Nanobody substitutions against cell division protein BolA

The target was cell division protein BolA from unclassified Gammaproteobacteria: MNIKSIEDELQNAFPDSQIRVSSEGKLLKLNIKALQFKNITKVKRQQMIYAVINHRIKTGEVHAVSISATGPNEVEK

The starting nanobody, numbered sequentially along its chain, was: EVQLVESGGGLVQPGGSLRLSCAASGRTSSINAMAWFRQAPGQEREFVAGINLSSGSTLYADSVRGRFTNSRDNSKNTLYLQMNSLRAEDTAVYYCAAQLPGFYFGVIFIDNLDYWGQGTLVTVSS

Predicted complex (target, then binder):
Amino acid sequence: MNIKSIEDELQNAFPDSQIRVSSEGKLLKLNIKALQFKNITKVKRQQMIYAVINHRIKTGEVHAVSISATGPNEVEK
Amino acid sequence: EVQLVESGGGLVQPGGSLRLSCAASGRTSSINAMAWFRQAPGQEREFVAGINLSSGSTLYADSVRGRFTNSRDNSKNTLYLQMNSLRAEDTAVYYCAAQLPGFYFGVIFIDNLDYWGQGTLVTVSS
Repeated sequence: MNIKSIEDELQNAFPDSQIRVSSEGKLLKLNIKALQFKNITKVKRQQMIYAVINHRIKTGEVHAVSISATGPNEVEK
Repeated sequence: EVQLVESGGGLVQPGGSLRLSCAASGRTSSINAMAWFRQAPGQEREFVAGINLSSGSTLYADSVRGRFTNSRDNSKNTLYLQMNSLRAEDTAVYYCAAQLPGFYFGVIFIDNLDYWGQGTLVTVSS
């Protein structure tokens, strides 16, 4: 799994965001704090992130995801 | 709705083996994936193993890879976790969880498990 490539792709999709990317085998762990997540639901945030990384799921690079998506003034859970 | 019931926990010596079972009941035909998690005292719940029920693909945490094996019996809607070469750090309450279909097809969203069992305690101690 190419962590830097995934990070770059997410940074391009979510400019000026705080992004942390790590992996455990084929489990991709994402922690993203972005202004674009302000006032939208957890599900919608996950959909936005999923759309960016879906091509890696289709190729078999990623089998599972952990997504922490927070808005600009939210406390991460 | 879905109910999950874990069983098979107990006390085992280091190096030993144990097989956990998770029986699913209710509207189980809609389950997309199943997974095992564990939580040791004073620690956050952590992912252990998962299986995509459509593809049969399995996934394991690095800490258990090579020692634990997921399998299932489709006719009984039962997920098994075979745990070999057990260590003291494997001591935890083990939870079974199930994921319903969503916008995410072909991947396990470990943050979005819809149903959880009650847990079964595994203690590895000499």

All structures and changes in binding described here were computed, and none was checked by experiment.

Trial 1 put isoleucine in place of the nanobody's Ser57, a CDR2 residue with no lasting target contact. The substitution was predicted to be harmless but no improvement, and it was not kept. The isoleucine lay against the target's His63, while the nanobody's Asn112 lost its hydrogen bond to the target's Gln46, perhaps offsetting the gain.

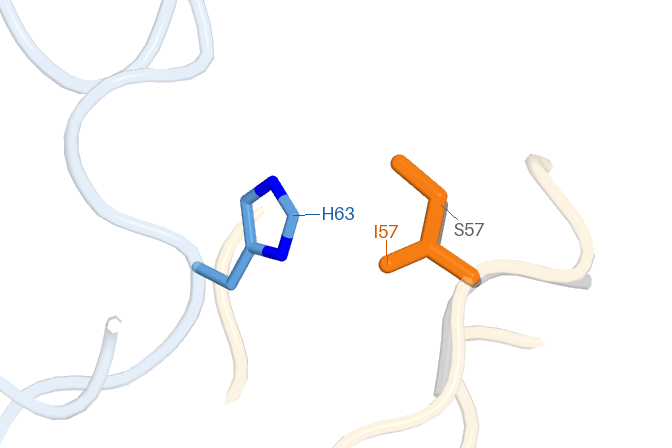
Isoleucine in place of Ser57 near the target's His63, with the old side chain in gray, the new one in orange and target residues in blue. The close-ups each come from a single predicted structure, whose polar contacts are dashed; some don't hold up in repeat predictions, and the text doesn't count them.

Trial 2 changed CDR3, with asparagine in place of Tyr104 and valine in place of Ile110. Tyr104 had rested on the target's Tyr50, while Ile110 had touched its Leu27 and Ser66 and made a backbone hydrogen bond with its Val65. The pair ranked worse than the starting design. The complex could not be modelled reliably, and the result could not be assigned to either substitution.

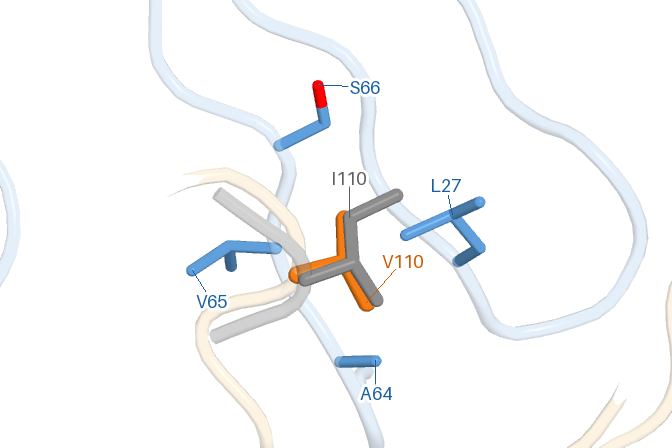
Valine in place of Ile110, with the target's Leu27, Ala64, Val65 and Ser66.

Trial 3 used glutamate in place of CDR3's Asp111, which had leaned on the target's Ser66 and hydrogen-bonded to both that residue and the Ile67 backbone. This variant underperformed in silico. Glutamate keeps the charge and reaches farther, but with no dependable model of the complex, the cause stayed unclear.

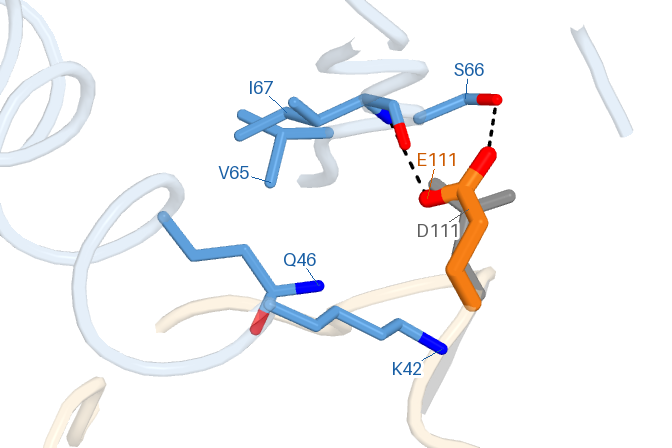
Glutamate in place of Asp111, with the target's Lys42, Gln46, Val65, Ser66 and Ile67.

Trial 4 combined aspartate in place of Phe103 with leucine in place of Phe109, both in CDR3. Phe103 had covered the target's helical residues Val43, Gln46, Gln47 and Tyr50, and Phe109 had bridged Gln46 and Tyr50 to the strand residues Val65 and Ile67. Together the substitutions were predicted to weaken binding. The binding position was uncertain, though losing both rings plausibly removed much buried surface.

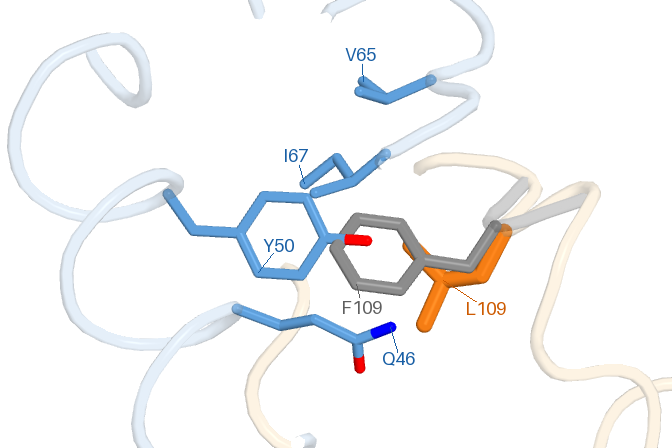
Leucine in place of Phe109, with the target's Gln46, Tyr50, Val65 and Ile67.

In trial 5, leucine went in place of both Gly106 and Val107 in CDR3. The glycine had only grazed the target's Ile57 and His63, whereas the valine had nestled against those residues, Ala64 and Val65. The variant ranked worse. No trustworthy pose emerged; added bulk or the loss of glycine's flexibility may have disturbed the loop.

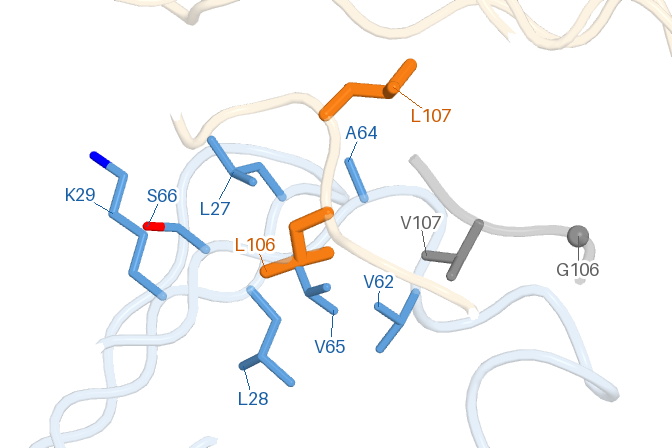
Leucines in place of Gly106 and Val107, laid onto the earlier design's pose, with the target's Leu27, Leu28, Lys29, Val62, Ala64, Val65 and Ser66.

Trial 6 tested valine in place of Ile110 alone, shortening the side chain that met the target's Leu27 and Ser66. The substitution was predicted to be harmful. The model was too uncertain to give contacts, but this change was evidently unfavorable even with Tyr104 intact.

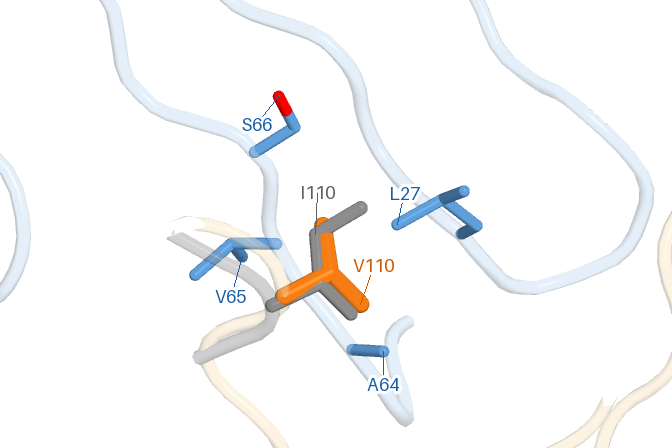
Valine in place of Ile110, beside the target's Leu27, Ala64, Val65 and Ser66.

Trial 7 placed isoleucine in place of Asn52, a CDR2 residue that had made no consistent contact with the target. It outperformed the starting design in silico by a wide margin and became the running best. Ile52 settled against the target's His63. A branched hydrocarbon can cover a histidine ring, so the gain probably came from newly buried surface outside CDR3.

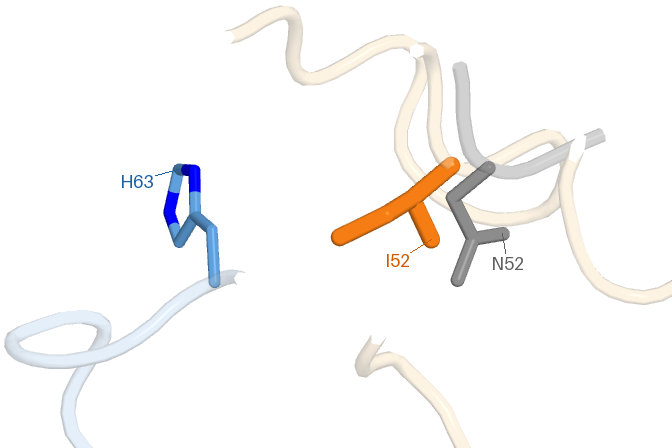
Isoleucine in place of Asn52, near the target's His63.

Trial 8 reversed a charge, with arginine in place of Asp111, the hydrogen-bond partner of the target's Ser66 and Ile67 backbone. The variant was predicted to bind worse than the running best. Arginine still touched Ser66 and reached the backbone of the target's Lys77, but the original hydrogen bonds were gone. The site seemed to prefer an acceptor, and arginine's side chain is a donor.

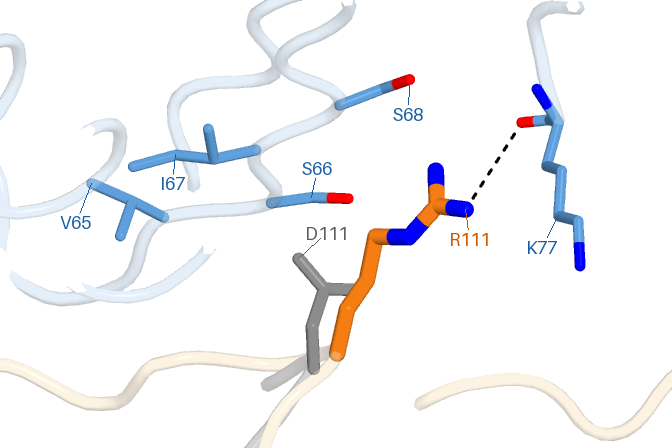
Arginine in place of Asp111, with the target's Val65, Ser66, Ile67, Ser68 and Lys77.

Trial 9 introduced glutamate in place of Phe103, whose ring had lain across the target's Val43, Gln46, Gln47 and Tyr50. It ranked far worse. Glutamate kept only a hydrogen bond to Gln47. The nanobody's Phe109 also lost touch with the target's Gln46 and Ile67, and its Asn112 no longer bonded to Gln46, suggesting that the ring had helped seat the rest of the loop.

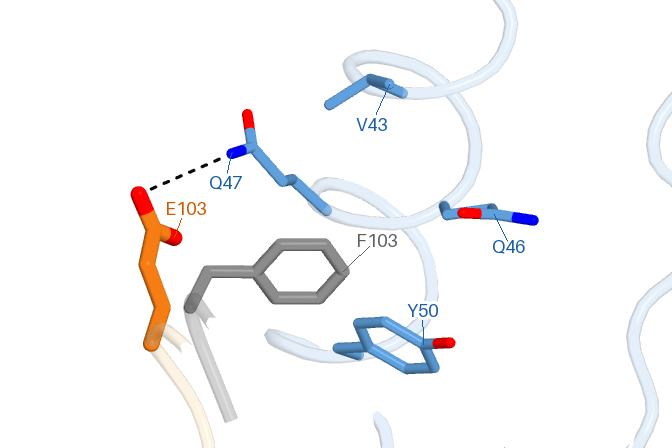
Glutamate in place of Phe103, with the target's Val43, Gln46, Gln47 and Tyr50.

Trial 10 returned to glutamate in place of Asp111, at the target's Ser66 and Ile67, now with Ile52 present. The substitution was predicted to strengthen binding and joined the running best. Glu111 preserved the aspartate's hydrogen bonds and also rested against Ile67, probably through its extra length. The contacts did not explain the contrast with trial 3, although Ile52 may have steadied the complex enough for the longer residue to help.

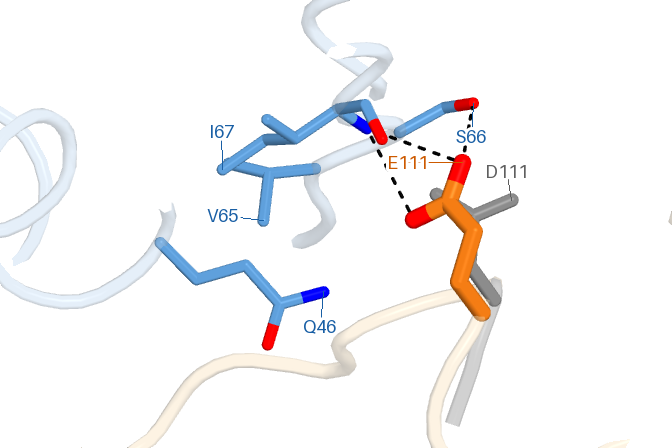
Glutamate in place of Asp111, with the target's Gln46, Val65, Ser66 and Ile67.

Trial 11 isolated asparagine in place of Tyr104, which had lain against the target's Tyr50. The variant underperformed badly in silico. Asparagine scarcely reached Tyr50, and the nanobody's Leu59 came away from the target's Leu27. A small amide probably could not replace the broad contact between aromatic rings.

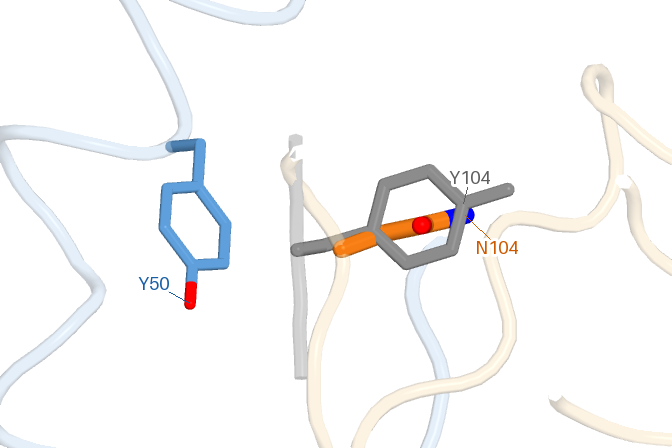
Asparagine in place of Tyr104, beside the target's Tyr50.

Trial 12 had aspartate in place of Phe109, which in the running best touched the target's Gln46, Val65 and Ile67. Binding was predicted to weaken. Aspartate hydrogen-bonded to the target's Gln46 and Tyr50 and still met Val65, but left Ile67. The nanobody's Ile110 lost its packing against Val65, and its Glu111 lost the bond to the Ile67 backbone. New polar bonds apparently did not repay placing a charge on this partly hydrophobic surface.

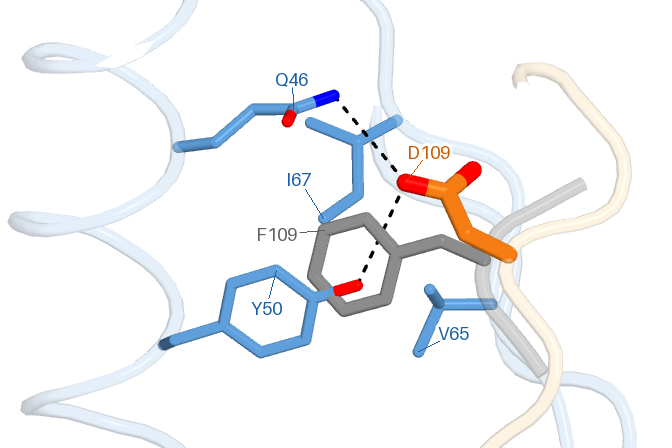
Aspartate in place of Phe109, with the target's Gln46, Tyr50, Val65 and Ile67.

Trial 13 paired threonine in place of Met34, a CDR1 residue without steady target contact, with glycine in place of Phe103 on the target's helix. The combination ranked much worse. Threonine made no steady contact either, and glycine only brushed the target's Tyr50. The nanobody's Tyr104 gained contact with the target's Gln47, while its Leu59 lost Leu27. The missing ring was a likely cause, but an effect of threonine on the nanobody's fold could not be excluded.

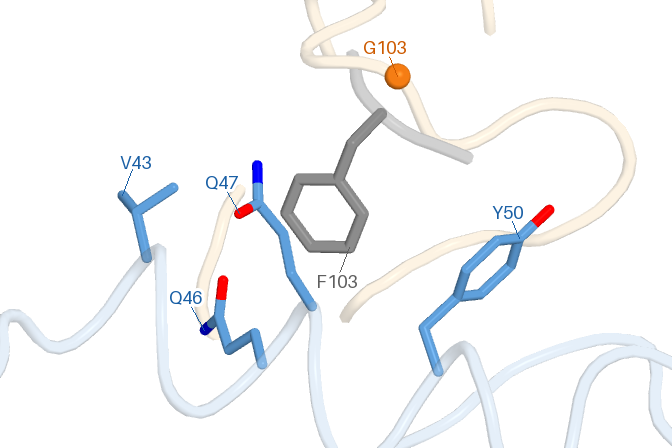
Glycine in place of Phe103, with the target's Val43, Gln46, Gln47 and Tyr50.

Trial 14 set valine in place of CDR3's Ile108, which had sat against the target's Ala64 and paired backbone to backbone with its His63 and Val65. The variant was predicted to bind far worse. Valine can form the same backbone bonds, and without a credible pose, the large cost of so small a change went unexplained.

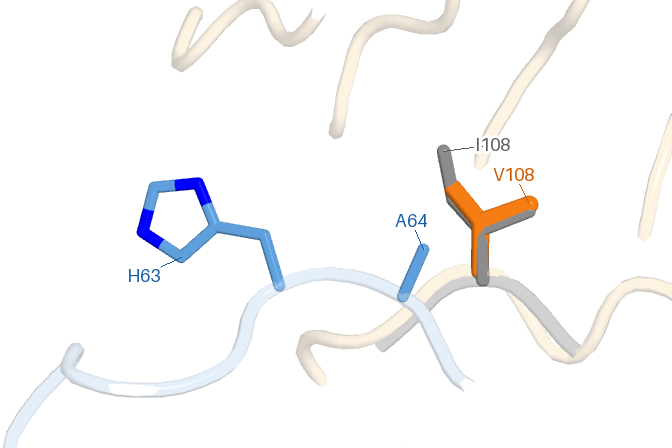
Valine in place of Ile108, with the target's His63 and Ala64.

Trial 15 revisited valine in place of Ile110, which by then touched the target's Leu27, Val65 and Ser66. It ranked worse than the running best. Valine retained the backbone bond to Val65 and the contacts with Val65 and Ser66, but fell short of Leu27. That lost hydrophobic contact could also account for trial 6.

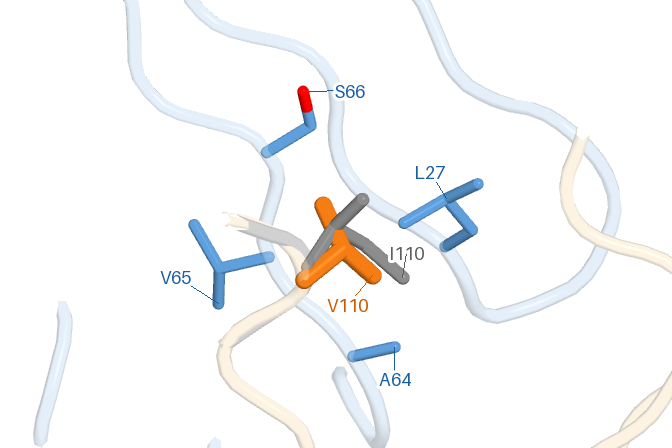
Valine in place of Ile110, shown with the target's Leu27, Ala64, Val65 and Ser66.

Trial 16 combined isoleucine in place of the nanobody's Ser57, now touching the target's His63, with glutamine in place of CDR3's Asn112, which hydrogen-bonded to the target's Gln46. The pair was predicted to be helpful, and both entered the running best. Each new residue kept its predecessor's partner, although the nanobody's Leu59 and Ile110 lost their packing against the target's Leu27 and Val65, respectively. The longer amide may have preserved the bond lost in trial 1, but neither substitution could be credited separately.

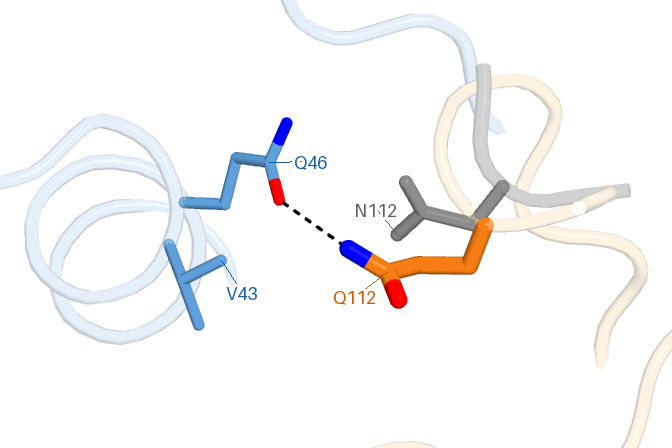
Glutamine in place of Asn112, with the target's Val43 and Gln46.

Trial 17 again put glutamate in place of Phe103, then in contact with the target's Gln46, Gln47 and Tyr50. The substitution was predicted to weaken binding greatly. Glutamate touched and hydrogen-bonded to Gln47 alone. The nanobody's Ile110 and Gln112 gained packing against the target's Val65 and Gln46, but its Ile52 left His63 and its Phe105 lost a backbone hydrogen bond to Tyr50. As in trial 9, removing the ring seemed to unsettle the wider interface.

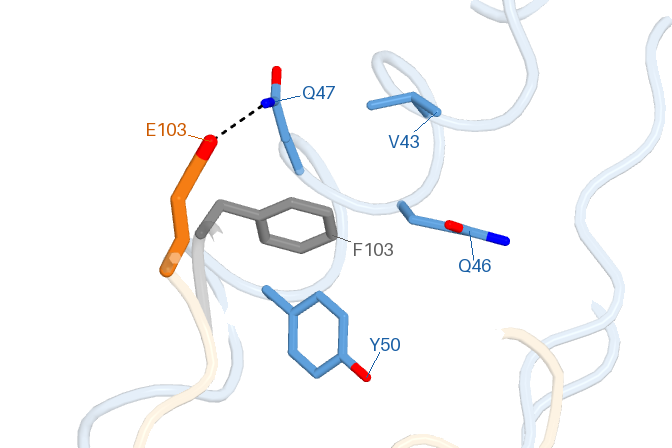
Glutamate in place of Phe103, beside the target's Val43, Gln46, Gln47 and Tyr50.

The best design overall came from trial 16 and carried Ile52, Ile57, Glu111 and Gln112. It ranked far better than the start, with a confidently predicted interface, and its sequence was: EVQLVESGGGLVQPGGSLRLSCAASGRTSSINAMAWFRQAPGQEREFVAGIILSSGITLYADSVRGRFTNSRDNSKNTLYLQMNSLRAEDTAVYYCAAQLPGFYFGVIFIEQLDYWGQGTLVTVSS

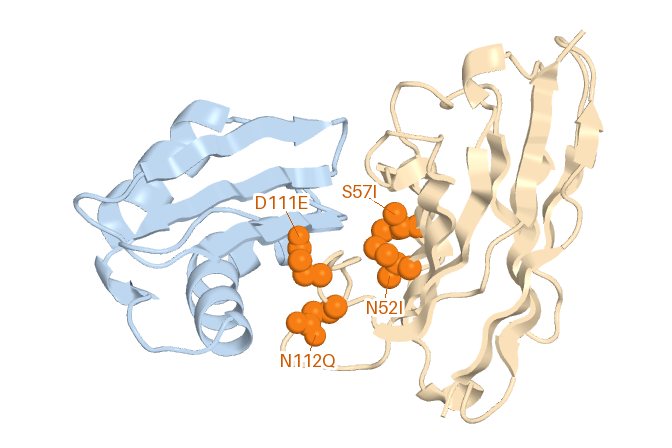
The whole final complex, with the target in pale blue, the nanobody in pale orange and side chains that differ from the start as orange spheres.

Overall, the predictions favored a CDR3 that paired its backbone with the target's His63 and Val65 and laid aromatic rings against the adjacent helix. That meant keeping the nanobody's Phe103 and Tyr104 near the target's Tyr50, Phe109 between helix and strand, and full-length isoleucines at nanobody positions 108 and 110. They also favored hydrophobic cover of the target's His63 from CDR2, most clearly by Ile52. With that in place, glutamate at nanobody position 111 suited the target's Ser66 and Ile67, and an amide at 112 supplied a hydrogen bond to its Gln46. The changes to avoid were acidic or small residues in place of the rings, valine at 108 or 110, arginine at 111, and leucines together at 106 and 107.